# Varying an antibody Fv against a pilus assembly protein

Our target is a pilus assembly protein from Gammaproteobacteria, or possibly one domain of it: MKVLFDLNILLDVMQQREAFYAASAAALSKSLNKECEGLVPGRAVTTLHYLLSRYTNKQKADEGIDFLLDHFVVVNAESDVFRNARQLAMKDFEDAVVASIAAKAGCDVIVTRNINDFKQSPVPALLPQEFLERLS

Our starting antibody Fv, numbered sequentially along each chain, is: VH: QVQLVQSGAEVKKPGASVKVSCKASGYTFTDYYIHWVRQAPGQGLEWVGWINPNSGNTFYAQKFRGRVTMTRDTSISTAYMELSRLRSDDTAVYYCARIDNYFFFLYIEYWGRGTLVTVSS VL: QAVLTQPPSVSGAPGQRVTISCTGSSSSIVLAAGAHWYQQLPGTAPKLLIYGDKYRPSGVPDRFSGSKSGTSASLAITGLQAEDEADYYCQSAELLTRALVFGGGTQLTVL

Every structure and outcome we discuss is a computational prediction, and none has been confirmed by experiment.

## 1. Heavy-chain Tyr102→Lys

We begin in CDR-H3 with heavy-chain Tyr102→Lys, which is predicted to be neutral. The tyrosine rests against target Leu52 and Lys60 and hydrogen-bonds to the backbone of Lys60 and Gly64. The lysine only grazes target Met14 and Thr56, and the antibody shifts its position.

Heavy-chain Phe103 trades target Phe67 for Lys60 and Glu63, and heavy-chain Phe104 reaches target Met14. Meanwhile, heavy-chain Asn52 and Ser55 lose their hydrogen bonds to target Glu18. These changes may roughly cancel, and the starting design remains the running best.

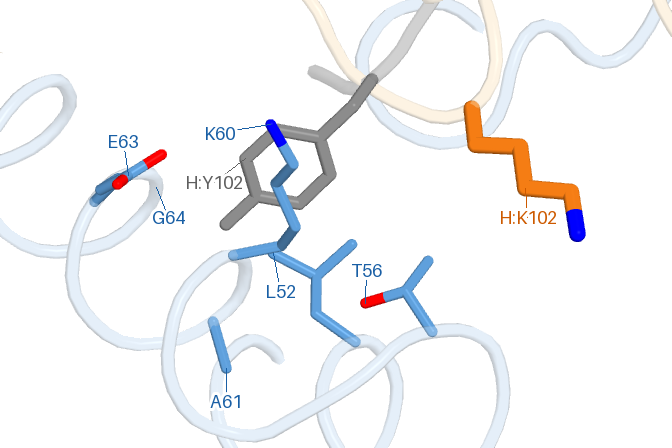
Heavy-chain Tyr102→Lys near target Leu52, Thr56, Lys60 and Gly64, with the old side chain in gray, the new one in orange and target residues in blue. These views use one predicted model apiece and draw its polar contacts as dashes; only those that persist from model to model count as bonds in the text.

## 2. Heavy-chain Tyr102→Gly

What if we remove the side chain altogether? Heavy-chain Tyr102→Gly is expected to bind about as well as the running best. Glycine makes no consistent contact with the target, and the packing of heavy-chain Phe103 on target Phe67 and of light-chain Ala32 on target Leu32 also disappears.

In possible compensation, heavy-chain Glu109 forms a salt bridge with target Lys60, and light-chain Arg98 hydrogen-bonds to target Tyr21. We keep the starting design.

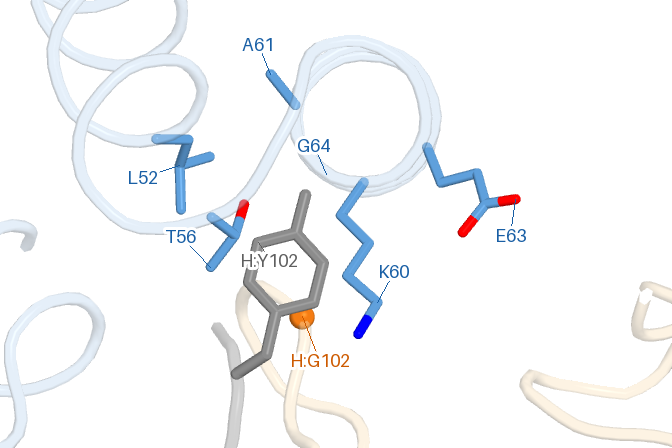
Heavy-chain Tyr102→Gly, with target Leu52, Lys60, Glu63 and Gly64.

## 3. Heavy-chain Tyr102→Arg

With heavy-chain Tyr102→Arg, predicted binding is again essentially unchanged. The arginine gives up the tyrosine's contacts and merely brushes target Met14, Gln15, Gln16, Tyr55 and Thr56.

Elsewhere, light-chain Tyr51 and Tyr55 gain hydrogen bonds to target Gln59 and Asp66, respectively. Heavy-chain Tyr33 replaces heavy-chain Ser55 as a partner of target Glu18, and packing on target Leu32 is lost. The tyrosine at heavy-chain position 102 thus seems dispensable despite its contacts, but the running best stays as it is.

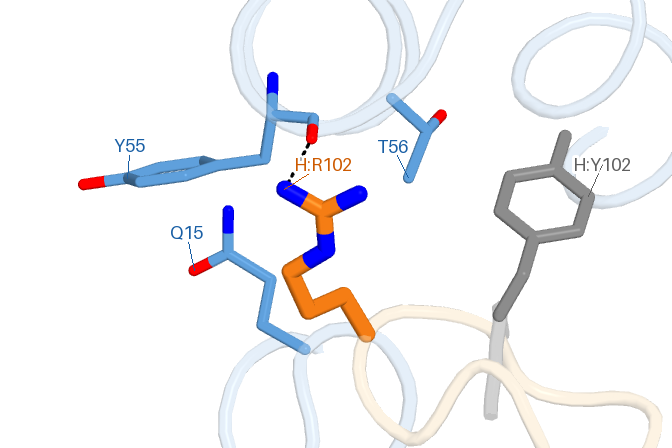
Heavy-chain Tyr102→Arg near target Gln15, Tyr55 and Thr56, with the old binder superimposed on the new pose.

## 4. Light-chain Ile29→Asn

Moving to CDR-L1, light-chain Ile29→Asn is predicted to improve binding. The isoleucine packs against target Asn33, whereas the asparagine hardly reaches it. Heavy-chain Tyr102 also exchanges its hydrogen bonds to the target backbone for one to target Glu63.

A polar side chain may be more comfortable than a hydrophobic one beside the target's asparagine, but the contacts do not clearly explain the gain. We carry this mutation forward.

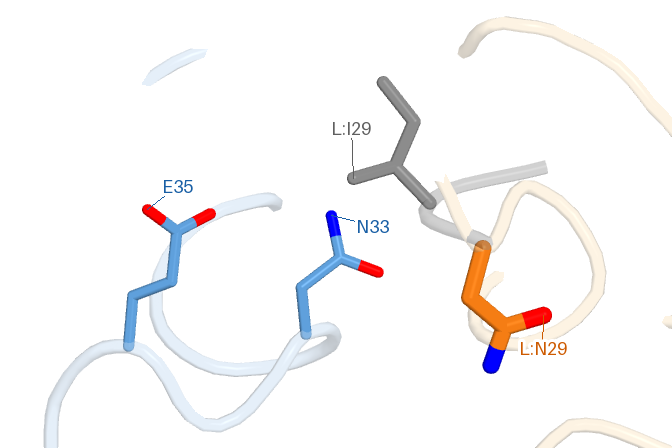
Light-chain Ile29→Asn beside target Asn33 and Glu35.

## 5. Light-chain Leu96→Val

In CDR-L3, light-chain Leu96→Val gives a predicted gain. In the running best, the leucine lies against target Ala22. The valine keeps that contact and also settles onto target Ala25 and Ala26.

Alanines along a helix present a shallow, nonpolar surface. A compact side chain that branches close to its backbone plausibly fits that surface better than the longer leucine. Valine joins light-chain Asn29 in the running best, even though heavy-chain Phe103 loses contact with target Leu48.

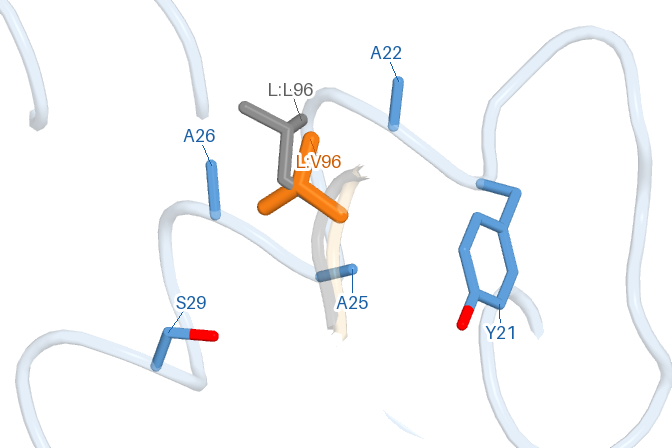
Light-chain Leu96→Val, with target Tyr21, Ala22, Ala25 and Ala26.

## 6. Heavy-chain Asn57→Arg

Now to CDR-H2, where heavy-chain Asn57→Arg is predicted to be neutral. The asparagine's hydrogen bond to target Glu18 becomes a salt bridge, while light-chain Arg98 loses its hydrogen bond to target Gln16.

You might expect more from pairing opposite charges. However, charged groups must shed water to meet, and that cost, along with the lost bond, may offset the attraction. We keep the asparagine.

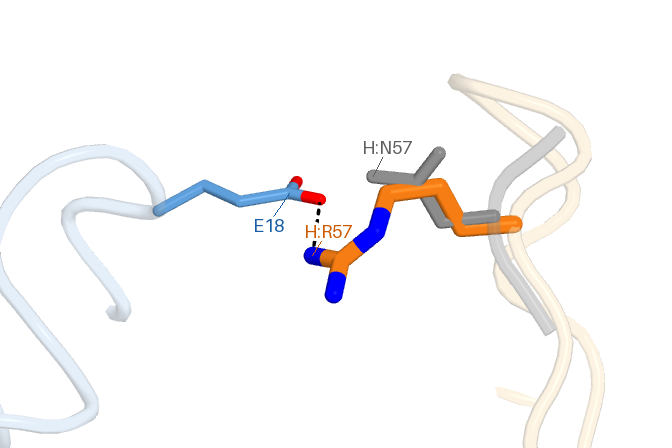
Heavy-chain Asn57→Arg beside target Glu18.

## 7. Heavy-chain Asn101→Pro

Heavy-chain Asn101→Pro, in CDR-H3, brings neither a predicted gain nor a loss. The asparagine hydrogen-bonds to target Gln16, and proline, which has no polar side-chain group, leans against that residue instead.

Target Glu18 loses heavy-chain Asn57 as a partner but gains heavy-chain Tyr33 and light-chain Arg98. Heavy-chain Phe103 also picks up target Phe67. It looks like an even exchange, and we leave the proline behind.

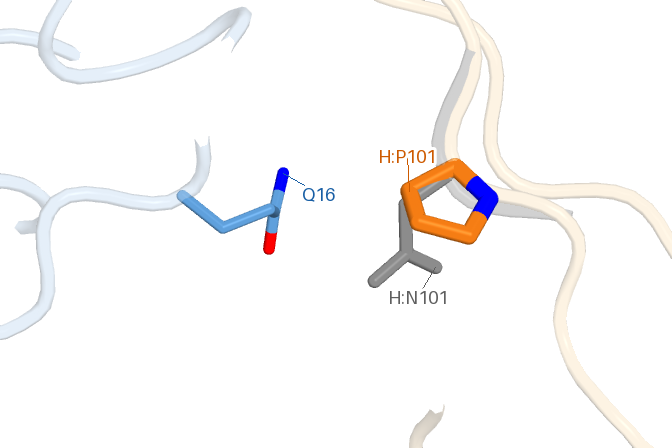
Heavy-chain Asn101→Pro next to target Gln16.

## 8. Heavy-chain Asn52→Asp

Back in CDR-H2, heavy-chain Asn52→Asp is expected to leave binding about the same. The asparagine's hydrogen bond to target Glu18 gives way to a close approach of negative charges, which is normally unfavorable. Heavy-chain Asn57 loses its bond to that glutamate too.

But the glutamate finds a hydrogen bond with heavy-chain Tyr33 and a salt bridge with light-chain Arg98. This ability to switch partners may explain the tolerance. The running best retains heavy-chain Asn52.

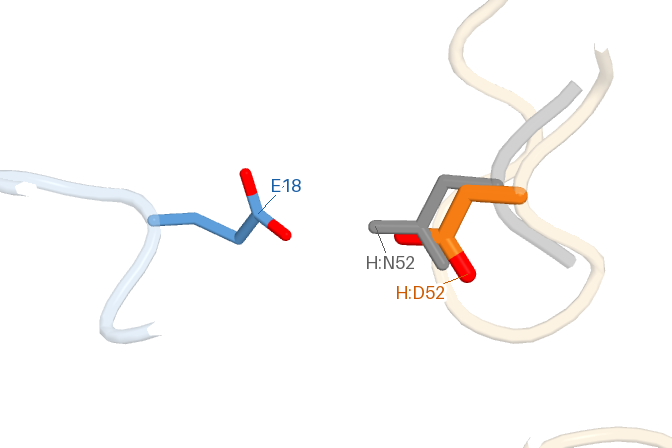
Heavy-chain Asn52→Asp alongside target Glu18.

## 9. Heavy-chain Tyr102→Gly

We return to heavy-chain Tyr102→Gly, now with light-chain Asn29 and Val96 in place, and this variant is expected to be a stronger binder. The tyrosine's packing against target Leu52 and Lys60 vanishes, and glycine supplies no stable contact of its own. Light-chain Arg98 also loses its bond to target Gln16. However, heavy-chain Phe103 now reaches target Leu48, and heavy-chain Asn57 packs against target Glu18.

Removing the bulky ring may let the neighboring phenylalanine sit better among the target's hydrophobic residues. Remember that the same mutation is predicted to be neutral in the starting design, so its benefit appears to depend on the light-chain background. We carry the glycine forward.

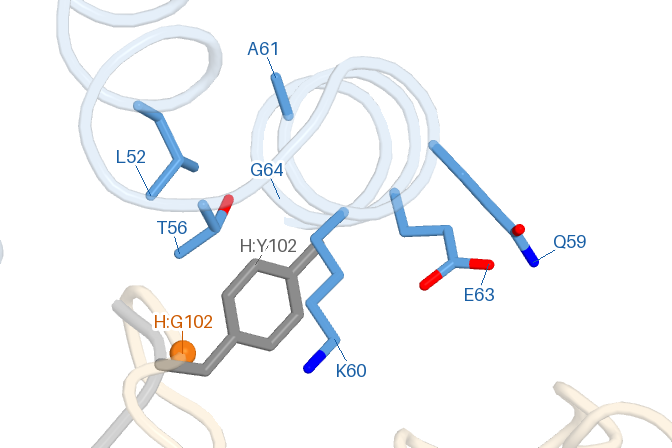
Heavy-chain Tyr102→Gly, with target Leu52, Thr56, Lys60 and Glu63.

## 10. Light-chain Val96→Thr

Light-chain Val96→Thr makes no appreciable difference to predicted binding. Valine spans target Ala22, Ala25 and Ala26, while threonine holds on to Ala22 alone.

Threonine has nearly the shape of valine, with a hydroxyl in place of a methyl group. Since leucine also touches just Ala22 in its comparison with valine, yet fares worse, compact shape may matter more here than covering the alanines. Valine stays.

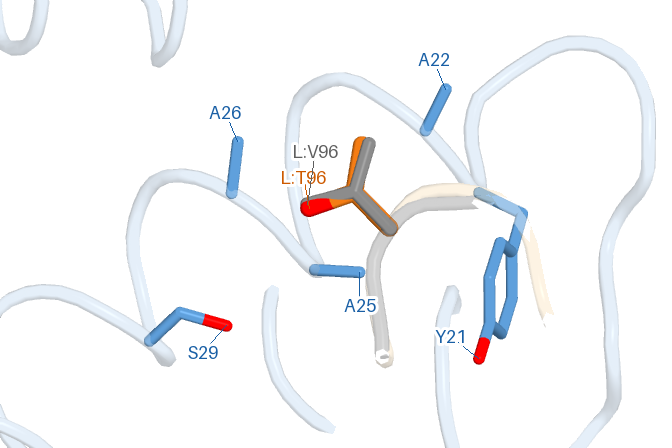
Light-chain Val96→Thr near target Ala22, Ala25 and Ala26.

## 11. Heavy-chain Asn101→Lys

For heavy-chain Asn101→Lys, the predicted effect is neutral. In the running best, the asparagine hydrogen-bonds to target Gln16 and Tyr55 and also rests on that tyrosine. The lysine abandons these contacts and lies against target Thr56.

Together with the proline variant, this suggests that the asparagine's hydrogen bonds are replaceable. We do not adopt the lysine.

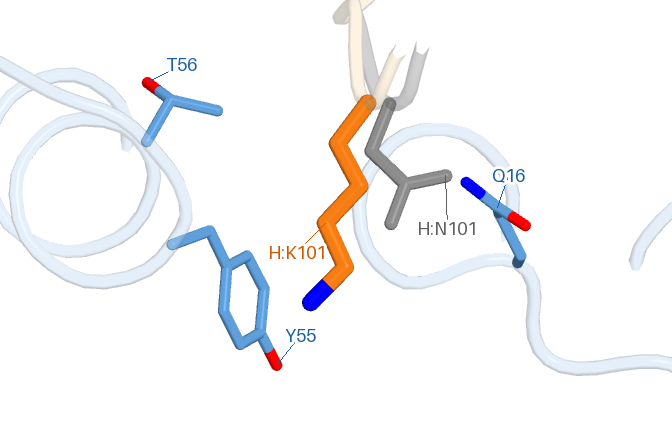
Heavy-chain Asn101→Lys among target Gln16, Tyr55 and Thr56.

## 12. Light-chain Tyr55→His

In CDR-L2, light-chain Tyr55→His is predicted neither to improve nor to impair binding. Both rings pack against target Glu63, so the smaller one apparently does much the same job. The running best keeps its tyrosine.

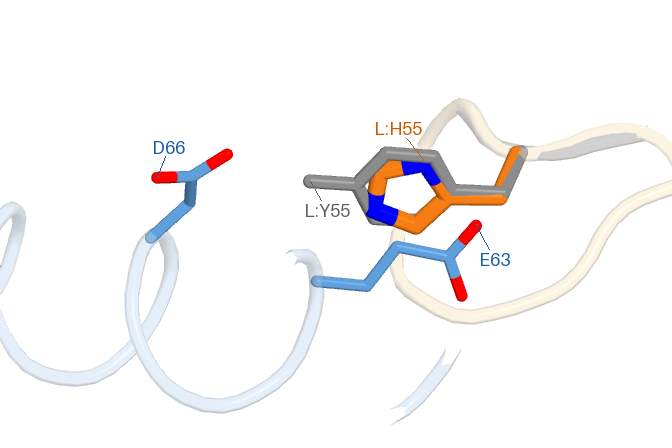
Light-chain Tyr55→His beside target Glu63 and Asp66.

## 13. Light-chain Ala33→Gly

Light-chain Ala33→Gly, in CDR-L1, leaves expected binding about where it is. The alanine only skims target Leu32 and Phe67, and the glycine retains a faint contact with Phe67. The methyl group probably contributes little, and we stay with alanine.

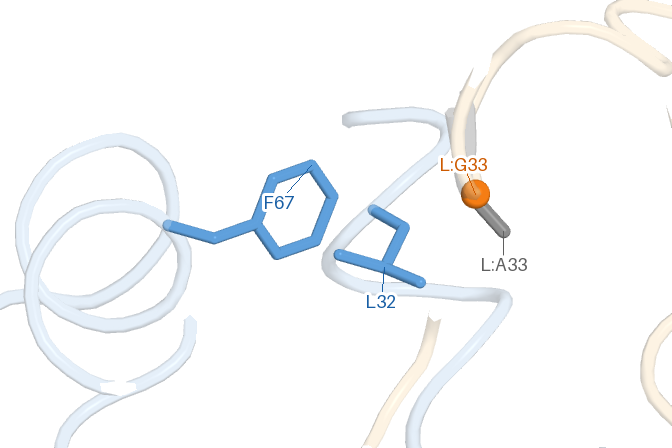
Light-chain Ala33→Gly near target Leu32 and Phe67.

## 14. Heavy-chain Phe103→Lys

In CDR-H3, heavy-chain Phe103→Lys is predicted to be deleterious. The phenylalanine nestles among target Leu10, Met14, Leu48 and Leu52. The lysine instead lies along target Lys60 and forms a salt bridge with target Glu63, while its backbone hydrogen-bonds to that of target Met14.

Next door, heavy-chain Phe104 gains target Met14 but loses Leu32 and Phe72. Light-chain Tyr55 adds a hydrogen bond to target Asp66. The new polar contacts apparently cannot make up for removing the ring from its hydrophobic pocket, so we keep the phenylalanine.

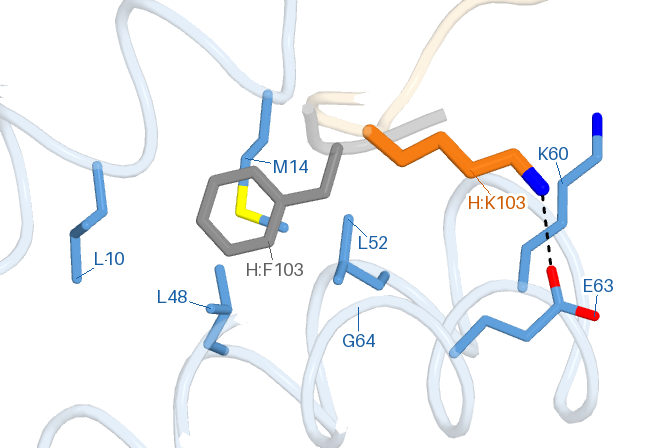
Heavy-chain Phe103→Lys, with target Leu10, Met14, Leu48, Leu52, Lys60 and Glu63.

## The overall best and what the target wants

The best design combines heavy-chain Tyr102→Gly with light-chain Ile29→Asn/Leu96→Val, and it is expected to be a far stronger binder than the start.

Its sequence is: VH: QVQLVQSGAEVKKPGASVKVSCKASGYTFTDYYIHWVRQAPGQGLEWVGWINPNSGNTFYAQKFRGRVTMTRDTSISTAYMELSRLRSDDTAVYYCARIDNGFFFLYIEYWGRGTLVTVSS VL: QAVLTQPPSVSGAPGQRVTISCTGSSSSNVLAAGAHWYQQLPGTAPKLLIYGDKYRPSGVPDRFSGSKSGTSASLAITGLQAEDEADYYCQSAELVTRALVFGGGTQLTVL

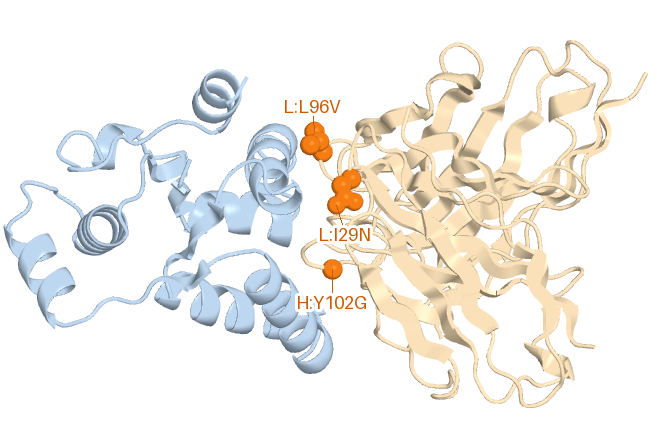
The whole final complex, with the target in pale blue, the binder in pale orange and the side chains that differ from the start as orange spheres.

So what do the predictions favor? At the center, they favor hydrophobic rings in CDR-H3. Heavy-chain Phe103 sits among target Leu10, Met14, Leu48 and Leu52. Heavy-chain Phe104 covers target Val13, Leu28, Leu32, Phe67 and Phe72, and heavy-chain Phe105 also meets target Phe67. Only Phe103 is tested by mutation, so the case for its neighbors rests on modelled contacts.

Around that core, the predictions favor a compact valine or threonine at light-chain position 96 and asparagine over isoleucine at light-chain position 29. With light-chain Asn29 and Val96 present, they prefer glycine to tyrosine at heavy-chain position 102.

Polar contacts complete the modelled interface. CDR-H2 hydrogen-bonds to target Glu18, the acidic heavy-chain Asp100 and Glu109 pair with target Lys60, and the light chain engages target Tyr21 and Glu63. The mutations tried at heavy-chain positions 52, 57 and 101 and light-chain position 55 are tolerated but bring no predicted gain, even when they add a salt bridge. Above all, the predictions argue against trading the hydrophobic packing of heavy-chain Phe103 for a charged side chain such as lysine.